A surface that mixes exposed aromatic rings with charged side chains poses a double problem: a binder must cover the nonpolar parts while replacing the water it strips from the polar ones. The site here, on a CMP/dCMP-type deaminase domain-containing protein from an unclassified Parcubacteria group organism, is such a surface, and the binder is a nanobody. Structures and outcomes alike are computed, and none has been measured in an assay.

Target: MNKNRTARDFVIDIASRSPCRIRVAAVLSDNHGIFSWGWNHPAPDGSGVHAEEHAISRANRRRLKGSRLTVFGARRKNEAPVTARPCKDFCLLLALKYGIAVIEYGTKSGTWIVEKLGYVRAR

Starting nanobody: QVQLQESGGGLVQAGGSLRLSCAASGSTGSIDLAGWYRQAPGKQRELVAVIFKSSTVYADSVKGRFTISRDNAKNTVYLQMDSLRPEDTAVYYCNAELEYSVTEEYWGQGTQVTVSS

Backbone model:
Amino acid sequence: MNKNRTARDFVIDIASRSPCRIRVAAVLSDNHGIFSWGWNHPAPDGSGVHAEEHAISRANRRRLKGSRLTVFGARRKNEAPVTARPCKDFCLLLALKYGIAVIEYGTKSGTWIVEKLGYVRAR
Amino acid sequence: QVQLQESGGGLVQAGGSLRLSCAASGSTGSIDLAGWYRQAPGKQRELVAVIFKSSTVYADSVKGRFTISRDNAKNTVYLQMDSLRPEDTAVYYCNAELEYSVTEEYWGQGTQVTVSS
Repeated sequence: MNKNRTARDFVIDIASRSPCRIRVAAVLSDNHGIFSWGWNHPAPDGSGVHAEEHAISRANRRRLKGSRLTVFGARRKNEAPVTARPCKDFCLLLALKYGIAVIEYGTKSGTWIVEKLGYVRAR
Repeated sequence: QVQLQESGGGLVQAGGSLRLSCAASGSTGSIDLAGWYRQAPGKQRELVAVIFKSSTVYADSVKGRFTISRDNAKNTVYLQMDSLRPEDTAVYYCNAELEYSVTEEYWGQGTQVTVSS
């Protein structure tokens, strides 16, 4: 089974849950399949919640270490993809904190970029 | 307020089948995203299956044996469980998010599935 393709298909669909002008969604998966997802949205206090943060906060914490985080973004008005790399200052740090091993994200050209997180620094 | 009611659980022999149903009541909208989770004694709740639009996702442990589906007219989600094994024994919970809910999720109270060897 191609688990990367399944996470990519689901994250694109789940982005439609976002109420934001730029819809972003994130999916967490491991060798046993998808186990969590999230999308960006406003918090009750008006601050923004990132898709990655939402997915991680809802996850079974035991499955985060060694997992893959798949992120996709698109403009709400025309569904045009945007480059959705997890931000350095928060979401990437959060992924590193929980031992997420791989991020992958969609680009504005419709391709995917894959980056290993724990290979060089986290060990 | 929205209430989710699971049904269809029970005792079954290994190799048997069960069909779980989860009906939403008190709702003004359709089920948009829905799933089934399970929790065995002493374990954390785990995802079994989810359905959103045309996308379905299954835990590897149930893929090929379980099928999630929904009937939008009845505002109901189903889990067909075939080739049941003793390790499938758990309380099964329905989870749903409705069209007008951004982050509000609803949970059922659970239905027991027991698979005897």

Numbering is sequential along each chain, rather than by an antibody scheme. At the start, the nanobody's CDR1 and CDR2 face the target's helix bearing F10, D13 and R17 and the strand residue W37, while CDR3 reaches P19, W39 and H41. Swaps are always in the nanobody, and their partners belong to the target.

The first design makes the swap L98->F in CDR3, where leucine only grazes R17. It is predicted to bind better and is carried forward. F98 hydrogen-bonds to R17 through its backbone, so the ring may help by positioning the loop.

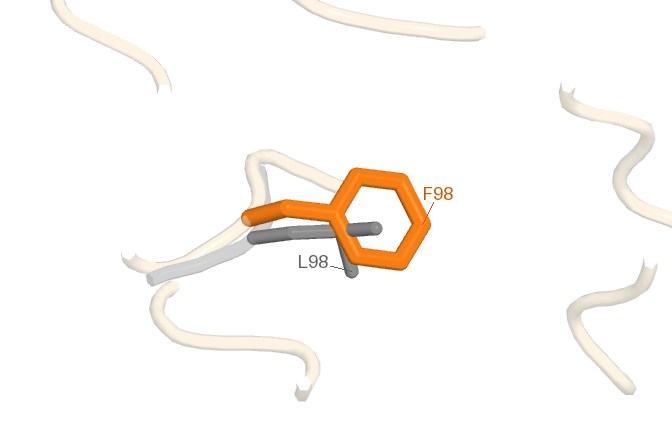
L98->F, with no target residue near enough to draw; close-ups show old side chains in gray, new ones in orange and target residues in blue. Each close-up shows one of several predicted models, with close polar atoms joined by dashes; the text counts only contacts that most of the models share.

Next comes G29->F + V57->L. G29 in CDR1 has no lasting partner, and V57 in CDR2 rests against F10 and I34. The pair is computed to be unfavorable. F29 finds no partner and L57 keeps valine's, but the nanobody's T56 loses a backbone hydrogen bond to R5, perhaps because CDR2 shifts.

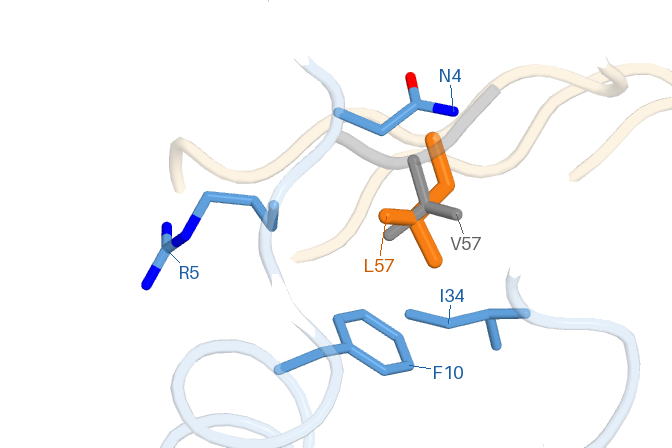
V57->L beside target N4, R5, F10 and I34.

L33->F + S101->K changes a CDR1 leucine lying against I14 and W37, and a CDR3 serine whose backbone bonds to R17. Binding is predicted to be far worse. No reliable pose emerges, so crowding by the ring and repulsion between lysine and R17 remain conjectures.

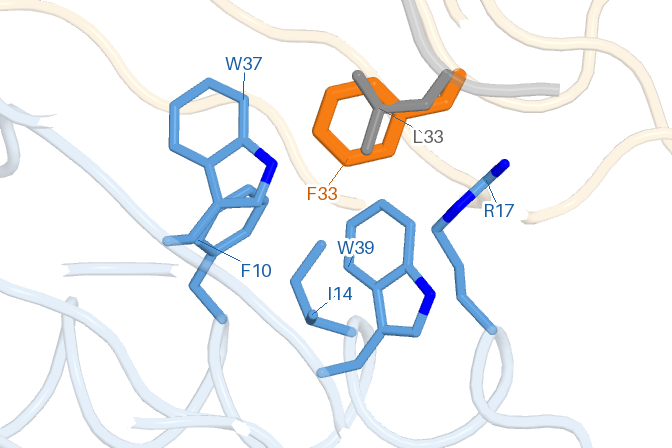
L33->F among target F10, I14, R17, W37 and W39.

In Y58->R + V102->L, the CDR2 tyrosine has a backbone bond to N4, while the valine touches P19 and H41 and makes backbone bonds to R17 and W39. This design is predicted to bind worse. R58 in the nanobody keeps the N4 bond, but L102 loses H41 and R17, suggesting a poorer fit there.

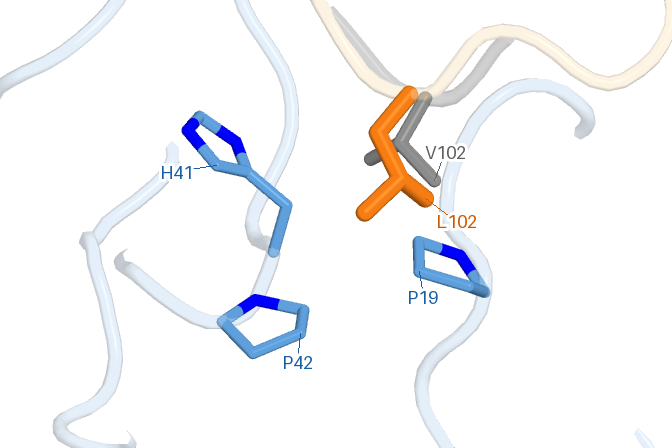
V102->L near target P19, H41 and P42.

F52->A + K53->R alters CDR2, where the phenylalanine covers D13, I14 and R17 and the lysine brushes S16. Together they are predicted to improve binding, and this becomes the best design so far. A52 makes only faint contact, but R53 hydrogen-bonds to S16 and, by its backbone, to D13. The nanobody's L33 trades I14 for F10 and W39, its V50 gains F10, and its S55 leaves R5. Removing the ring may let the loop settle against the helix, though neither swap is isolated.

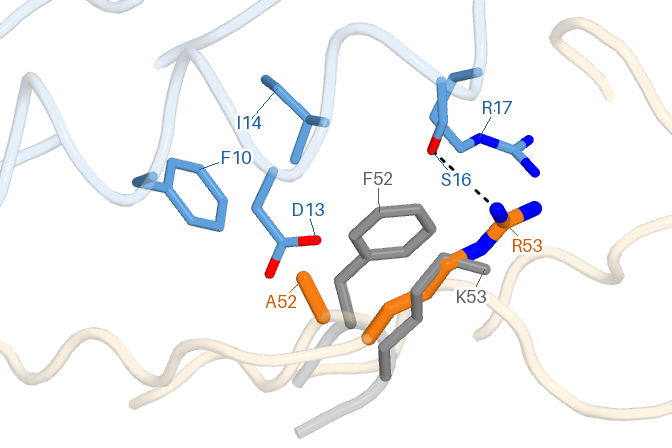
F52->A + K53->R along target F10, D13, I14, S16 and R17.

S30->R + V102->T pairs a CDR1 serine that has no steady partner with the valine beside P19 and H41. The result is computed to be unfavorable. R30 stays unengaged, and T102 loses H41 and the backbone bond to R17, although the nanobody's E97 gains a salt bridge to the target's R58. Threonine is nearly valine's shape, so its polarity may be the drawback.

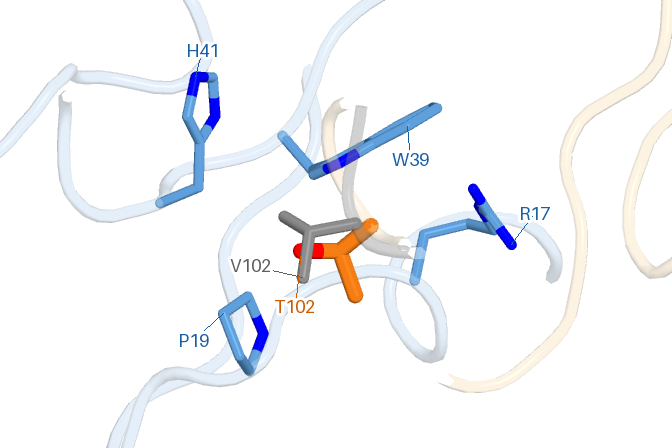
V102->T with target R17, P19, W39 and H41.

With V50->A + Y100->G, the residues replaced are a CDR2 valine against F10 and W37 and a CDR3 tyrosine without steady contact. The design is predicted to bind better, and both swaps are kept. A50 retains W37, and G100 has no partner. In the nanobody, A52 now meets D13, L33 meets R17, and S101 adds a hydrogen bond to R17 as F98 and V102 lose theirs. Less bulk may allow closer seating, but the credit cannot be divided.

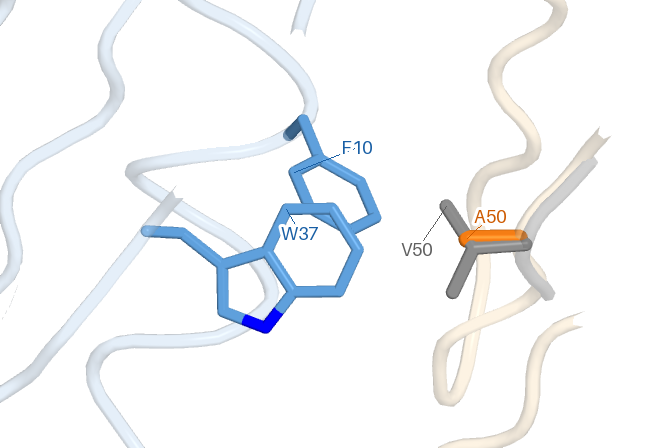
V50->A beside target F10 and W37.

R53->S replaces an arginine whose steady contact is now a backbone bond to D13. This single swap is predicted to impair binding greatly. Serine keeps the bond, yet the nanobody's A52 loses D13 and its D60 loses a salt bridge to K3. The arginine side chain may steady the pose indirectly.

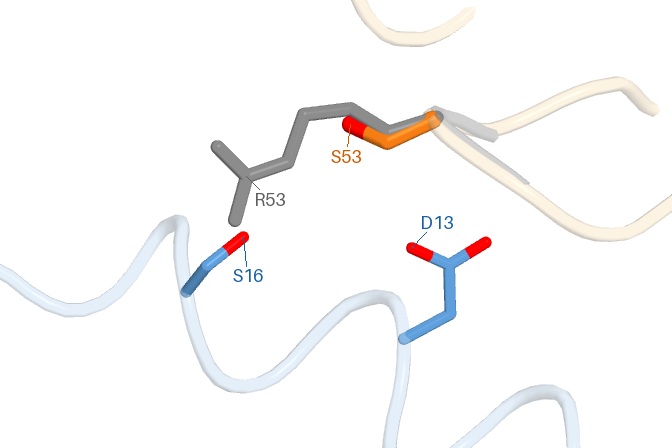
R53->S near target D13 and S16.

R53->K + F98->L restores two starting residues, at the position bonded to D13 and the one now just skimming R17. Predicted binding is worse. Both contacts persist and the nanobody's L33 regains I14, so the contacts offer no explanation.

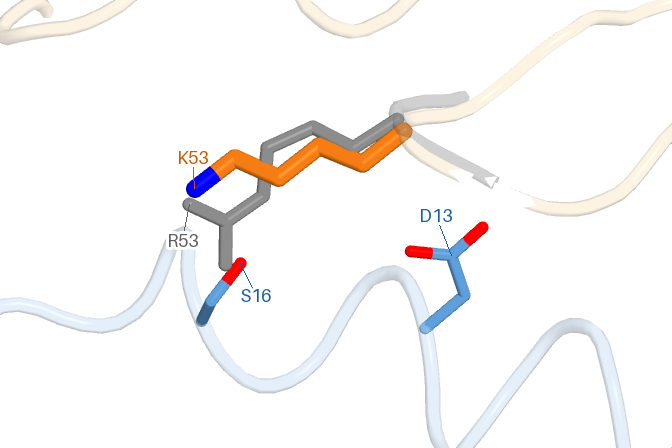
R53->K near target D13 and S16.

R53->T puts a branched polar residue in place of the arginine beside D13. It is computed to be unfavorable. The backbone bond again survives, so arginine's length or charge may matter in a way the contacts do not reveal.

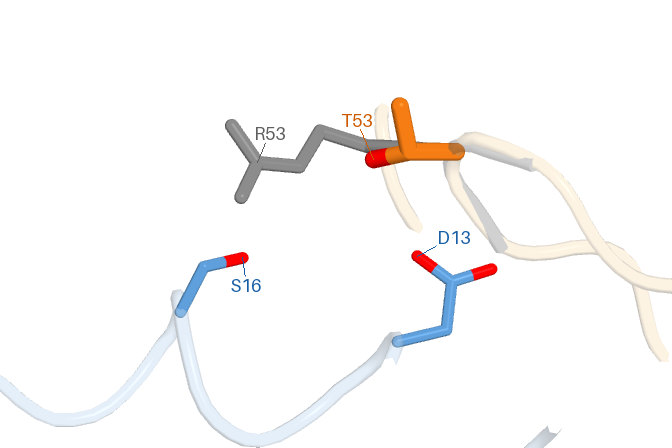
R53->T near target D13 and S16.

S101->L changes a serine that bonds to R17 through both backbone and side chain. The swap is predicted to impair binding. Leucine keeps only the backbone bond, and its neighbor V102 loses H41. The missing hydroxyl is a likely cause.

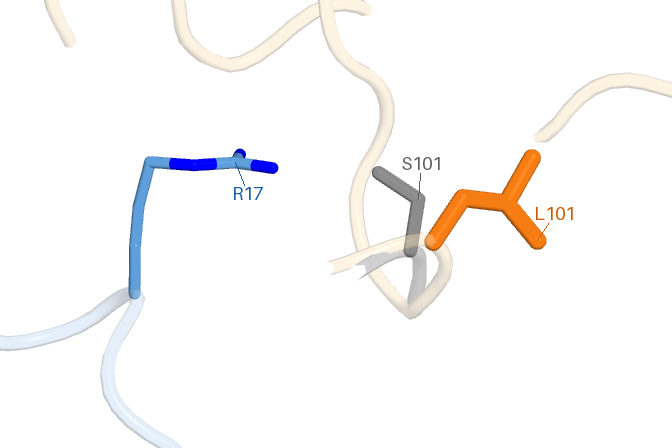
S101->L beside target R17.

L33->K + F98->Y involves the leucine now nestled among F10, R17, W37 and W39, and the phenylalanine at the edge of R17. This design is predicted to bind far worse. Its pose is uncertain, but burying a positive charge next to R17 would plausibly be costly.

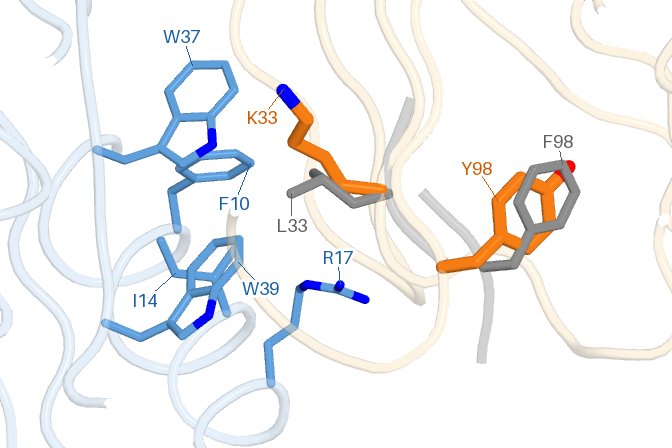
L33->K + F98->Y laid onto the earlier design's pose, with target F10, I14, R17, W37 and W39.

L33->A + E97->T shortens that same leucine and replaces a CDR3 glutamate that lies against W39 and forms a salt bridge with R17. The combination is computed to be strongly unfavorable. The model cannot place it with confidence; lost nonpolar contact, the lost charge pair or both could be responsible.

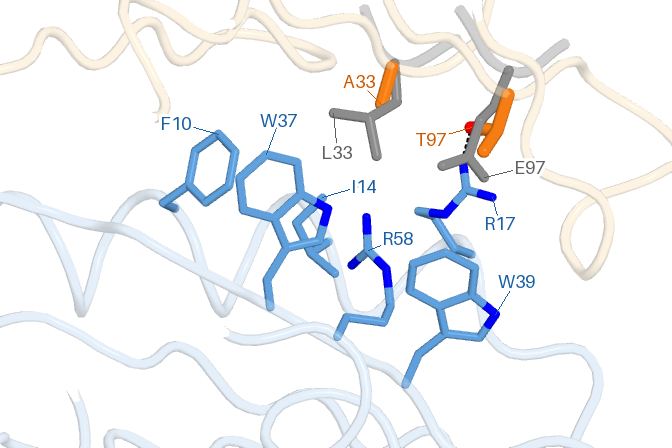
L33->A + E97->T with target F10, I14, R17, W37, W39 and R58.

In D32->N + S54->D, the CDR1 aspartate pairs with R17, and the CDR2 serine bonds to D13 by backbone and hydroxyl. Binding is predicted to be much worse. N32 touches R17 without a salt bridge, D54 brings like charge close to D13, and the nanobody's L33, A52 and R53 lose contact with R17, F10 and D13 respectively. Either electrostatic change could unsettle the interface.

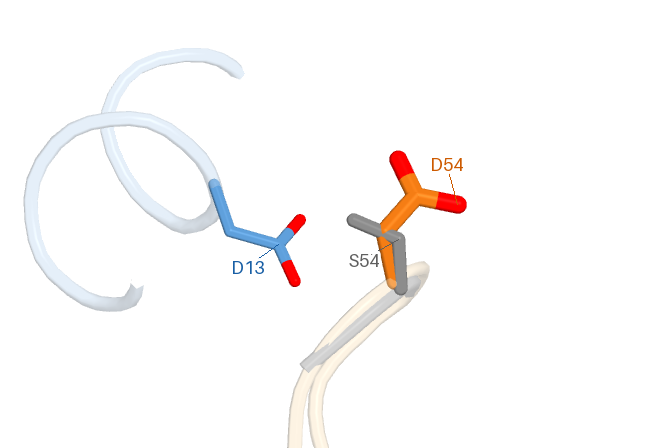
S54->D beside target D13.

S54->E + S101->D exchanges the serines bonded to D13 and R17 for acids. These swaps are predicted to impair binding severely. The backbone bonds remain but the side-chain bonds go, D101 forms no salt bridge, and the nanobody's V102 loses H41 while its L33 gains I14. Small hydroxyls seem better suited here, though the effects are not separated.

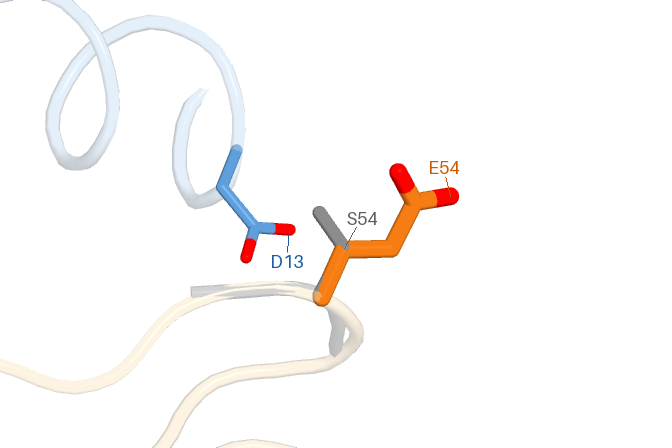
S54->E beside target D13.

R53->N + A59->Q changes the arginine bonded to D13 and a CDR2 alanine that lightly meets H32. The design is predicted to bind worse. N53 keeps D13 and adds a bond to S16, while Q59 stays marginal, so the contacts leave the decline unexplained.

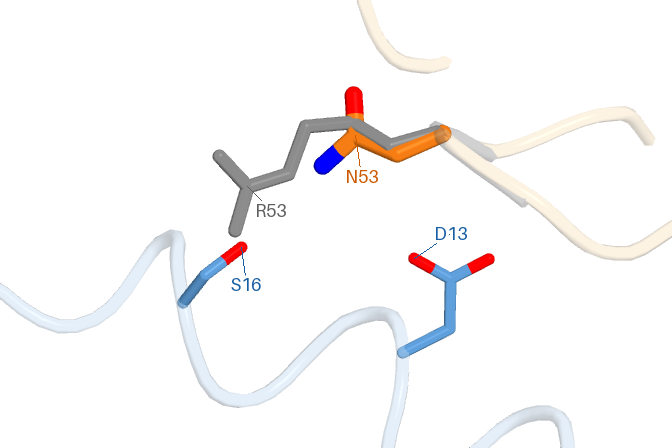
R53->N near target D13 and S16.

L33->F + V102->P replaces the leucine among the target's aromatic rings and the valine that touches P19 and H41 and bonds to W39. It is computed to be highly unfavorable. No dependable pose results. Phenylalanine may be too bulky, and proline lacks the amide hydrogen that the backbone bond may need.

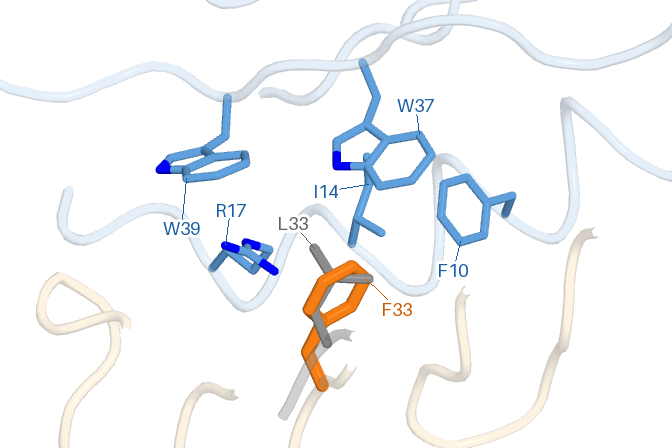
L33->F among target F10, I14, R17, W37 and W39.

The best design overall carries V50->A + F52->A + K53->R + L98->F + Y100->G. It is predicted to bind far better than the start, with a confidently modelled interface.

Final nanobody: QVQLQESGGGLVQAGGSLRLSCAASGSTGSIDLAGWYRQAPGKQRELVAAIARSSTVYADSVKGRFTISRDNAKNTVYLQMDSLRPEDTAVYYCNAEFEGSVTEEYWGQGTQVTVSS

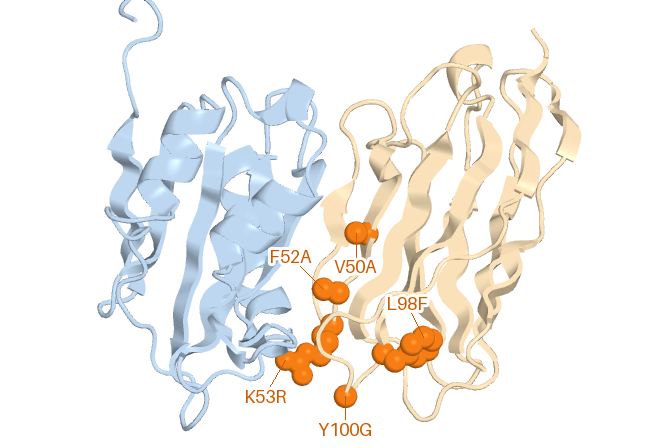
The final complex, with the target pale blue, the nanobody pale orange and side chains that differ from the start as orange spheres.

The predictions favor a binder that gives the target's F10, W37 and W39 a medium aliphatic side chain, leucine at 33, with small alanines nearby at 50 and 52. They favor surrounding the target's R17 with acids at 32 and 97 and serine at 101, and meeting its D13 with the CDR2 backbone and serines at 54 and 55. Arginine is preferred at 53, and valine at 102, against the target's P19 and H41. Phenylalanine at 98 and glycine at 100 belong to the favored loop despite making little direct contact.

The changes to avoid are replacing arginine 53 or serine 101, each unfavorable alone. On the weaker evidence of paired swaps, the predictions also disfavor resizing or charging position 33, replacing valine 102, neutralizing the acids around the target's R17, and placing an acid beside its D13.